# An antibody Fv against an archaeal DUF2769 protein

The starting design was an antibody Fv modelled against a small archaeal protein containing a DUF2769 domain.

Target: MPVDDTKENLAICMNYCGTCPSLPYPPQPMLFCARGKSPEIIVKKGCKCPACLVYARYKLKDLYFCDIGKAP

Starting design: VH: EVQLLESGGGLVQPGGSLRLSCAASGFTVSSYNMNWVRQAPGKGLEWVSSILPDGDYTYYADSVKGRFTISRDNSKNTLYLQMNSLRAEDTAVYYCAGDLGGKGMAVWGQGTTVTVSS VL: DIQMTQSPSSLSASVGDRVTITCRSSQRIYKFLNWYQQKPGKAPKLLIFVADDLQSGVPSRFRGSGSETDFTLTISGLQPEDSATYYCQQDLPFPFTFGGGTKVEIK

This is the structural model for those sequences.
């Protein structure tokens, strides 16, 4: 389910992905499930998406949206 | 060499205010998750507050919400903790600590002591 | 808030022993748990992040394990310099929370 790119969803994202051990540097764009994947190479060290309220709200199933891009 | 150095601790009466500073060198404080962690005498560690890189996202322990404000000054590469309406239970050593994206607080200062007493 | 229950609160062991410290969270935290070592008068030092990843420069005798709610720090071949207090800490969501600590003493 496509994720809306809103300030509310970004704020929720910062509480989870913003502190995620797999978050790349530089971290932009954030809210990867709505905005698309990072241009950086992702070193997968765990994913906080399953605990995220945006993930639950939009019934997402994948992990590492920072690496795979927008939710379909 | 990465270093953090806290300052601004001291003795203050209940209801008083203090501002703690944490000067960073060897890395840019605005690029990392920055934290304040405190430890009361003879007690364990307690997380106090965090600020994320863009500065718009700050988080506080319930025990300090509304009284403490975390901030940073990027031009001085310095993290701050403004502490208002201080209470006896705020007496502790205050550490600043840096975290690179959820991989734990890998860099710590040596701490600054805050004593709240009549 | 996620409470972290750490056990035991203290222990005494001999050089060369295997020491096990446990940490239990009140909610599922997946693997988002860190371990710190603190010696008297010093700042904490990160040992383990993401439950089982060893921080650079930390001796390999330290090992983290566990997931979900039950986590273990193991010291295999205890050394005199390992006398310290150990803390677990969850960093899944804010507010971040620490366990109560485990004081390890050398006999």
């Amino acid at each position: 389910m496509p994720v809306d790119d809103t300030k509310e969803n970004l704020a929720i994202c910062m509480n989870y992905c913003g502190t995620c051990p797999s978050l790349p540097y530089p971290p932009q764009p954030m809210l990867f499930c709505a905005r698309g994947k990072s241009p950086e190479i992702i070193v997968k060290k765990g994913c906080k998406c399953p605990a995220c309220l945006v993930y639950a709200r939009y019934k997402l199933k994948d992990l590492y949206f920072c690496d795979i891009g927008k939710a379909p | 060499e990465v270093q953090l150095l806290e300052s601004g601790g001291g003795l203050v009466q209940p209801g008083g205010s203090l501002r703690l500073s944490c000067a960073a060198s060897g890395f840019t404080v605005s690029s990392y998750n920055m934290n304040w962690v405190r430890q009361a005498p003879g007690k364990g560690l307690e997380w106090v507050s965090s600020i994320l890189p863009d500065g718009d996202y700050t988080y506080y322990a319930d025990s300090v919400k509304g009284r403490f404000t975390i901030s940073r000054d990027n031009s001085k590469n310095t993290l701050y903790l403004q502490m208002n309406s201080l209470r006896a239970e705020d007496t502790a050593v205050y550490y600043c600590a840096g975290d690179l994206g959820g991989k734990g607080m890998a860099v710590w200062g040596q701490g600054t002591t805050v004593t709240v007493s009549s | 808030d996620i409470q972290m229950t750490q056990s035991p609160s203290s222990l005494s062991a001999s050089v060369g022993d295997r020491v096990t410290i446990t940490c239990r969270s009140s909610q599922r935290i997946y693997k988002f748990l860190n371990w710190y070592q603190q010696k008297p008068g010093k700042a904490p030092k990160l040992l383990i992040f993401v439950a089982d990843d060893l921080q650079s420069g930390v001796p390999s005798r330290f090992r983290g394990s566990g997931s979900e709610t039950d986590f273990t720090l193991t010291i295999s071949g205890l050394q005199p310099e390992d006398s310290a207090t150990y803390y677990c800490q969850q960093d899944l969501p804010f507010p971040f929370t620490f366990g109560g600590g485990t004081k390890v003493e050398i006999k």

Residues are numbered sequentially along each chain. Binder residues are marked HC (heavy chain) or LC (light chain), and unmarked residues belong to the target.

The light chain covered the target's loops around Pro21 and Lys48, with a salt bridge from LC Asp53 to Lys45. The heavy chain lay against helical Ala11 and Met14, while HC Ser31 hydrogen-bonded to Tyr25. All structures and binding effects here are a model's best guesses, and none was measured. Each design was compared with the best one so far, called the parent.

## CDR-L1 and the surrounding loops

The first mutation was LC Phe32→Leu, in CDR-L1, where the ring had rested against Pro21, Gly46, Cys47 and Lys48. With leucine present, the predicted hold on the target loosened greatly. The model could not place the variant reliably, perhaps because leucine lacks the flat face needed to span both target loops.

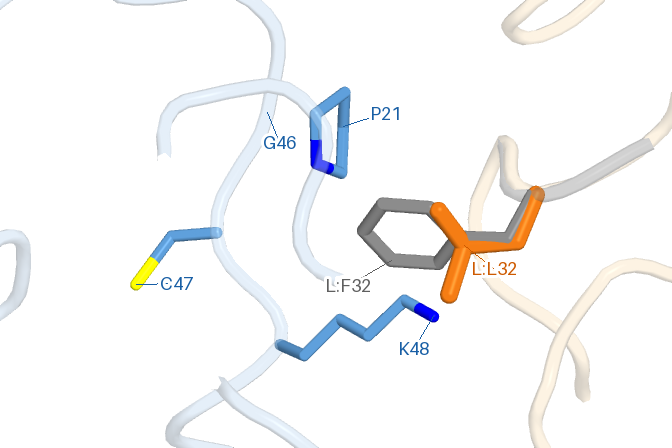
LC Phe32→Leu overlaid on the parent's pose near Pro21 and Gly46–Lys48, with the old side chain gray, the new one orange and target residues blue. Throughout, dashed lines are the polar contacts of just the one model drawn; a bond that most other predictions lack is treated as absent in the text.

The next design paired LC Phe32→Tyr with LC Val50→Ile in CDR-L2. Both original residues touched Pro21. Once these mutations were made, the binder was expected to grip far more loosely than the parent. No dependable binding mode emerged. An extra hydroxyl and an extra carbon may have crowded Pro21, though neither was tested alone.

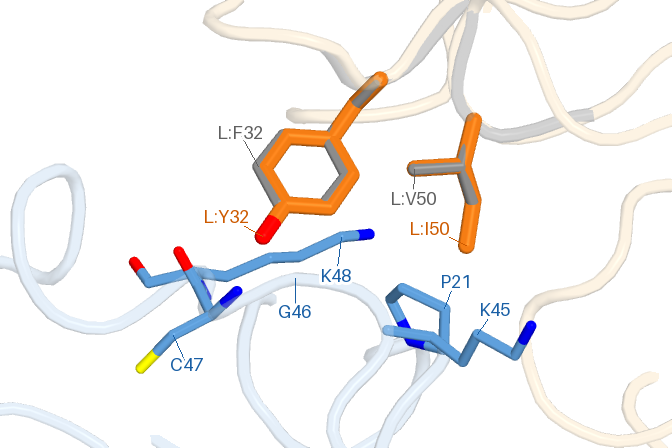
LC Phe32→Tyr and LC Val50→Ile on the parent's pose, beside Pro21 and Lys45–Lys48.

HC Gly101→Glu altered a CDR-H3 residue that only grazed Thr19, Cys20 and Pro21. The change sharply decreased predicted affinity. The complex became uncertain, possibly because this uncharged stretch offered the carboxylate no partner.

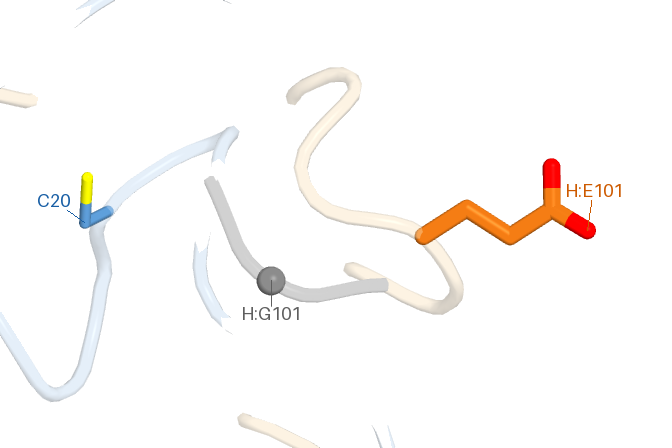
HC Gly101→Glu on the parent's pose, next to Cys20.

LC Phe32→Leu returned alongside LC Phe96→Trp, which enlarged a CDR-L3 ring lying on Thr19. As a result, computed affinity fell steeply. The binder again had no settled position. Since the leucine had done this alone, little could be learned about the tryptophan.

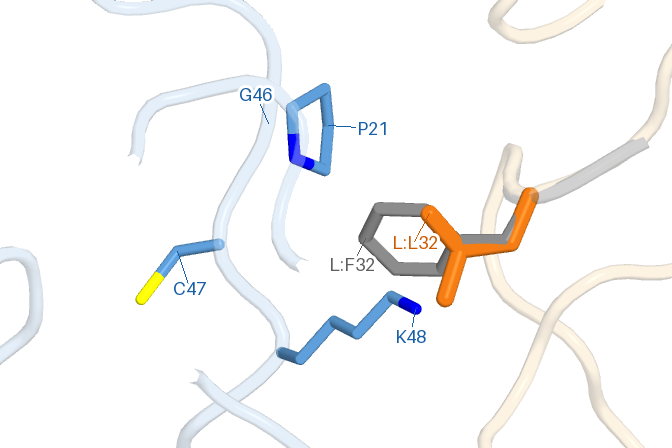
LC Phe32→Leu on the parent's pose, with Pro21 and Gly46–Lys48.

Another design combined LC Phe32→Trp with HC Leu52→Arg and HC Tyr57→Arg. Both CDR-H2 residues had covered Met14, and the tyrosine also reached Ala11. Predicted binding trailed the parent's by a wide margin. With no trustworthy structure, either charge on a nonpolar patch or an oversized ring could have been responsible.

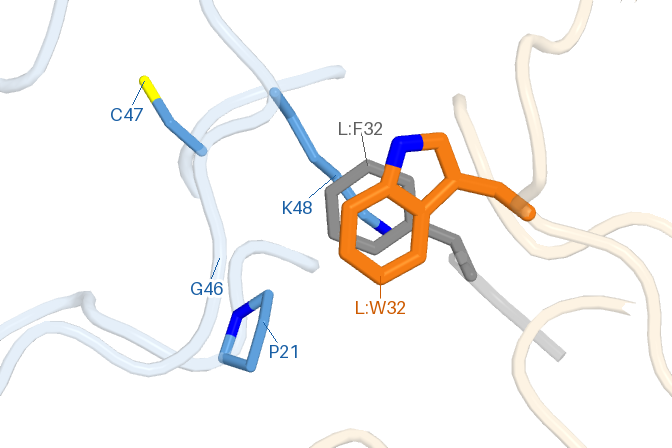
LC Phe32→Trp beside Pro21 and Gly46–Lys48.

## CDR-L3 at Lys48

LC Leu92→Phe replaced a residue that nestled against Lys48 and Ala51 and made a backbone hydrogen bond to Lys48. With this mutation built in, the target was predicted to find the binder a much looser partner. The model settled on no arrangement, suggesting that a rigid ring fitted this spot poorly.

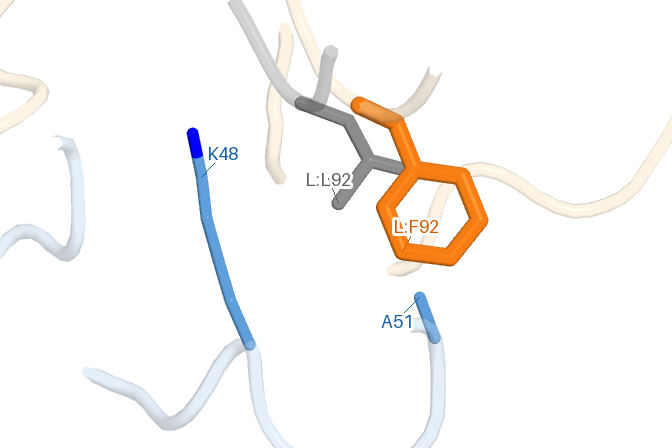
LC Leu92→Phe near Lys48 and Ala51.

LC Leu92→Asp put an acid at the same position beside Lys48. With aspartate present, the modelled hold loosened. The new residue only brushed Lys48 and Ala51, the backbone hydrogen bond disappeared, and LC Tyr30 lost contact with Pro50. The site apparently preferred a fitted nonpolar side chain to a charge complementing the lysine.

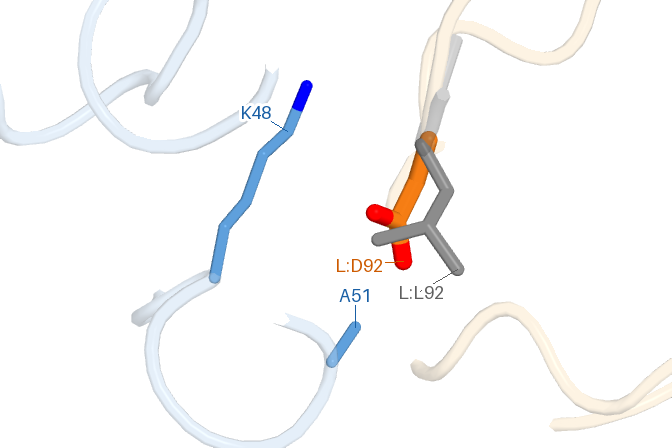
LC Leu92→Asp near Lys48 and Ala51.

## Around CDR-H3 and CDR-H2

HC Gly101→Tyr added a ring where glycine had skimmed Thr19 through Pro21. Once it was made, the binder was predicted to grip about as tightly as the parent, and the mutation was not kept. The ring leaned on Tyr25, and LC Phe94 gained a backbone hydrogen bond to Asn15. There was evidently room for an aromatic group, although the contacts did not explain the lack of benefit.

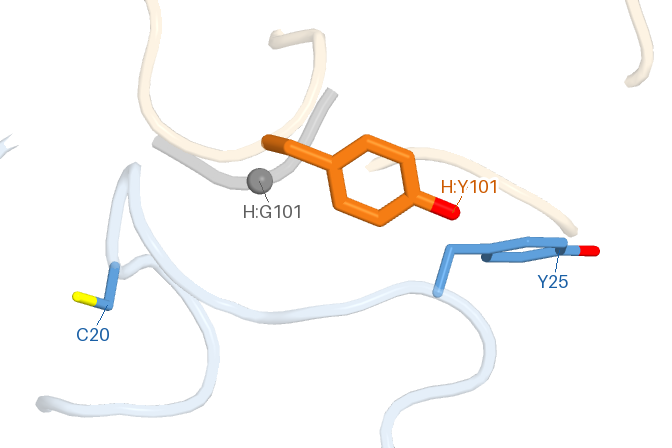
HC Gly101→Tyr with Cys20 and Tyr25.

HC Tyr57→Thr shortened the residue over Ala11 and Met14, while LC Val50→Ile lengthened one on Pro21. Together they decreased predicted affinity. The threonine retained only Met14, and although the isoleucine reached Lys45 as well as Pro21, LC Phe32 lost Gly46. New hydrogen bonds to Asn15 from HC Tyr59 and LC Phe94 apparently could not offset the lost packing.

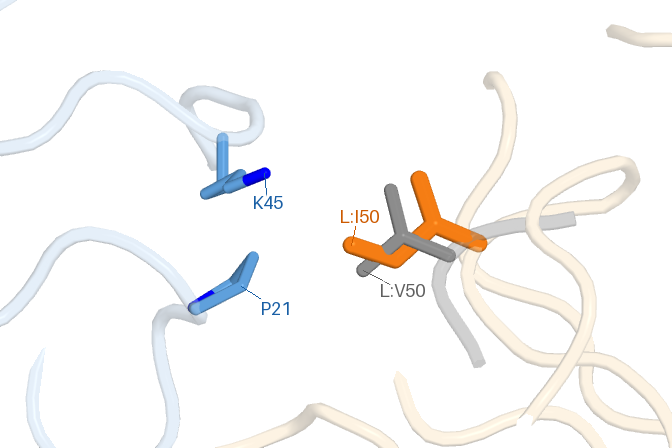
LC Val50→Ile between Pro21 and Lys45.

HC Gly102→Tyr changed the adjacent CDR-H3 glycine, also in light contact with Thr19, Cys20 and Pro21. Computed affinity dropped sharply as a result. No convincing complex formed, probably because the ring was too large for the space against this loop.

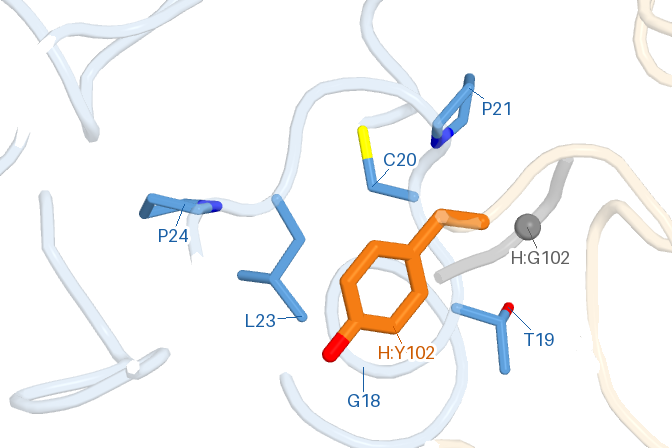
HC Gly102→Tyr beside Gly18–Pro21, Leu23 and Pro24.

HC Asp54→Ser removed a CDR-H2 charge at the fringe of Met14. Predicted binding resembled the parent's, so the parent stayed. Serine made no consistent target contact, suggesting that the aspartate had contributed little and that removing it was not enough to help.

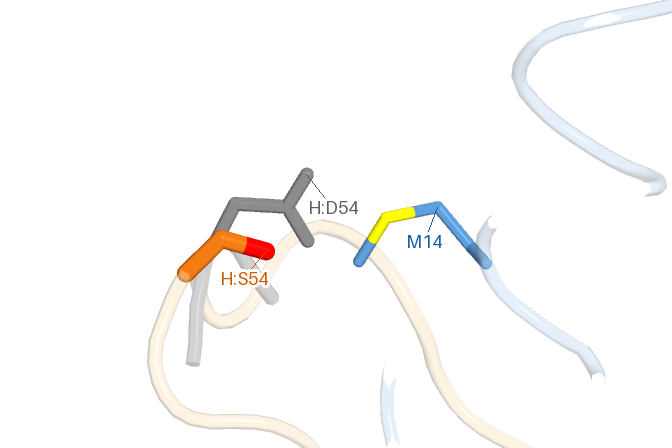
HC Asp54→Ser near Met14.

## The surface between Pro21 and Lys48

LC Phe32→His put a smaller, polar ring against Pro21 and Gly46 through Lys48. With histidine installed, the target was expected to find the binder a far looser partner. The model could not position it with confidence. Taken with the leucine result, this implied that neither aromaticity nor hydrophobicity alone was sufficient.

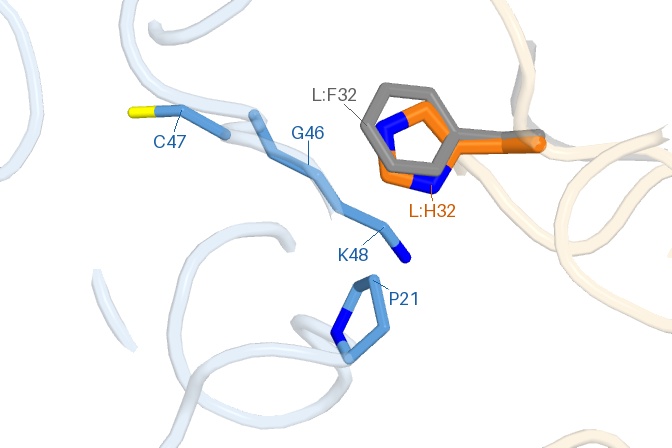
LC Phe32→His on the parent's pose, against Pro21 and Gly46–Lys48.

The next design joined HC Gly101→Ile, near Cys20, with LC Phe32→Arg and LC Leu92→Phe, both at residues flanking Lys48. With all three present, the predicted hold loosened drastically. Its placement was unresolved. The phenylalanine mutation had been enough to do that alone, so the other two could not be judged.

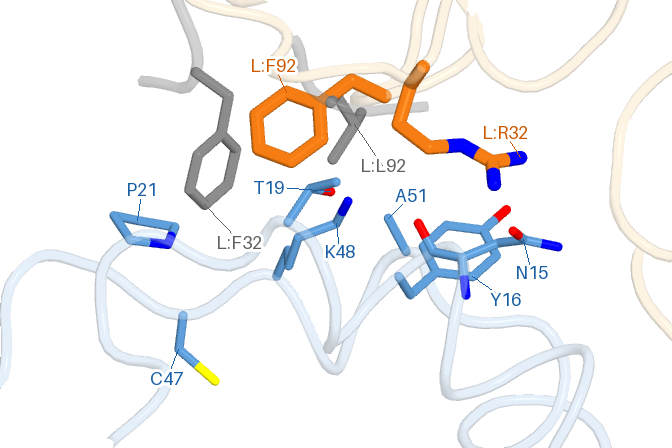
LC Leu92→Phe and LC Phe32→Arg among Asn15, Tyr16, Thr19, Pro21, Cys47, Lys48 and Ala51.

## Along the Met14–Thr19 helix and the adjoining loop

HC Asp54→Val, at the edge of Met14, was combined with LC Phe96→Trp, over Thr19. Once both were made, the binder was predicted to grip more tightly, and this design became the parent. Valine settled against Met14, Pro27 and Met30, tryptophan stayed on Thr19, and LC Phe94 formed a backbone hydrogen bond to Asn15. Covering a nonpolar patch that serine had not engaged was a plausible reason, but the tryptophan may have contributed too.

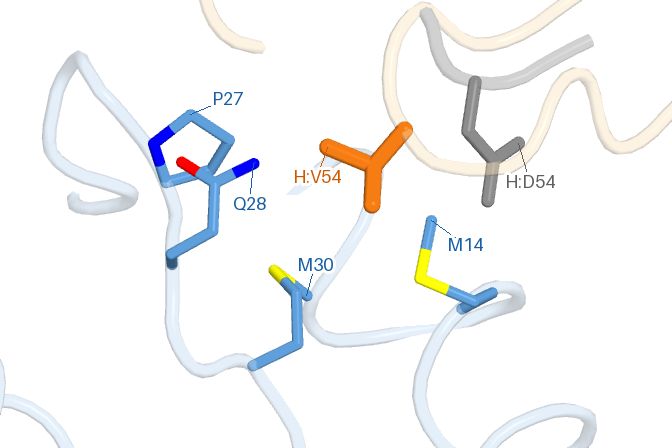
HC Asp54→Val with Met14, Pro27, Gln28 and Met30.

HC Tyr59→His and LC Pro93→Met changed residues resting on Asn15 and Tyr16, respectively. The pair decreased modelled affinity. Methionine kept the Tyr16 contact, but histidine only grazed Met14 and Asn15, and the LC Phe94 hydrogen bond vanished. Weaker support around Asn15 may have been the cost, with either mutation a possible cause.

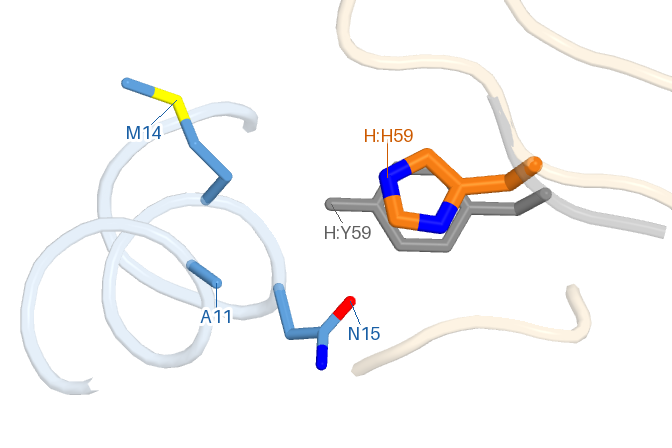
HC Tyr59→His beside Ala11, Met14 and Asn15.

HC Gly102→Asn placed a small amide where glycine had hardly met Thr19 through Pro21. As a result, predicted affinity increased, and the mutation was carried forward. Asparagine fitted against Thr19 and Cys20 and hydrogen-bonded to the Cys20 backbone. LC Phe94 also closed onto Asn15, while HC Lys103 left Pro21. Unlike tyrosine, the amide seemed compact enough to enter this space and satisfy a backbone polar group.

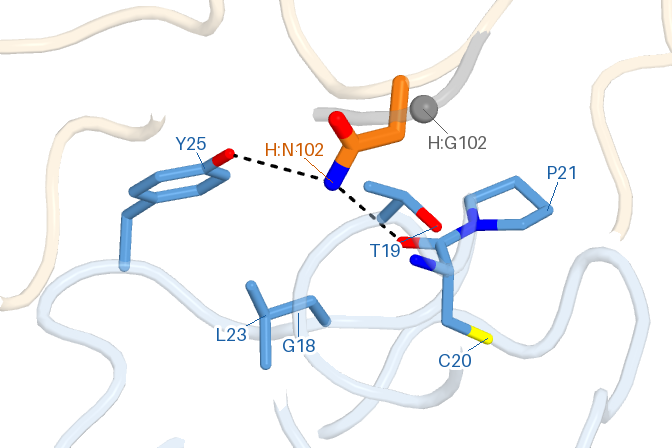
HC Gly102→Asn with Gly18–Pro21, Leu23 and Tyr25.

HC Gly101→Phe came with LC Asp91→His and LC Pro93→Gln. The glycine had been just within reach of Pro21, the aspartate made a backbone hydrogen bond to Lys48, and the proline lay on Tyr16. Predicted binding surpassed the parent's, and all three were kept. Phenylalanine met Tyr25, histidine preserved the Lys48 bond, and glutamine added a hydrogen bond while staying against Tyr16, though HC Tyr59 lost Asn15. No single mutation could be credited, especially since tyrosine at HC 101 had reached Tyr25 without benefit.

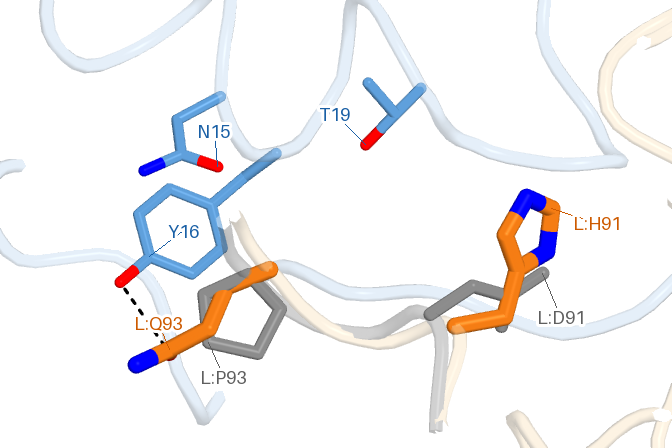
LC Pro93→Gln and LC Asp91→His with Asn15, Tyr16 and Thr19.

## The whole interface

That design was the best overall, with a confidently modelled interface and far stronger predicted binding than the start. It carried HC Val54, Phe101 and Asn102, and LC His91, Gln93 and Trp96.

Final design: VH: EVQLLESGGGLVQPGGSLRLSCAASGFTVSSYNMNWVRQAPGKGLEWVSSILPVGDYTYYADSVKGRFTISRDNSKNTLYLQMNSLRAEDTAVYYCAGDLFNKGMAVWGQGTTVTVSS VL: DIQMTQSPSSLSASVGDRVTITCRSSQRIYKFLNWYQQKPGKAPKLLIFVADDLQSGVPSRFRGSGSETDFTLTISGLQPEDSATYYCQQHLQFPWTFGGGTKVEIK

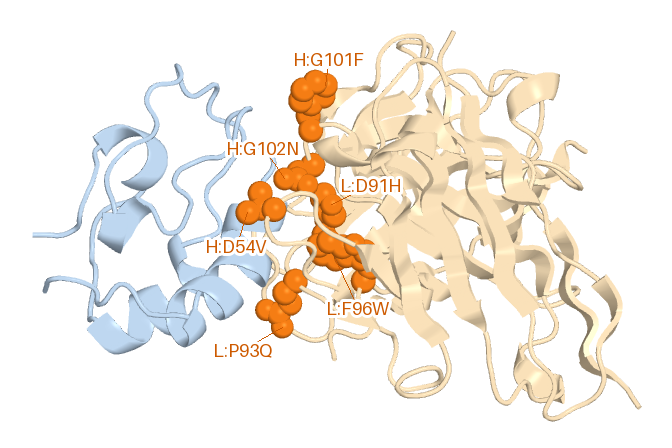
The final complex, with the target pale blue, the binder pale orange and side chains that differ from the start as orange spheres.

The predictions favored keeping LC Phe32 across Pro21 and Gly46–Lys48, with LC Leu92 against Lys48 and Ala51. Every design that replaced either fared worse. The backbone hydrogen bonds to Lys48 and the LC Asp53 salt bridge to Lys45 persisted alongside them.

Around Met14, the model favored nonpolar cover from HC Leu52, Val54 and Tyr57. The clearest single gain was a small amide at HC 102, which in the final complex hydrogen-bonded to Tyr25 and the backbone of Gly18 and Cys20. Aromatic rings at HC 101 and LC 96 and a polar partner for Tyr16 at LC 93 also fitted, but helped only as parts of combinations.

The predictions argued against leucine or histidine at LC 32, bulky rings at LC 92 or HC 102, and acids at LC 92 or HC 101. Overall, they favored preserving the close nonpolar fit around Lys48 while adding compact, chemically matched side chains where the binder had only skimmed the target.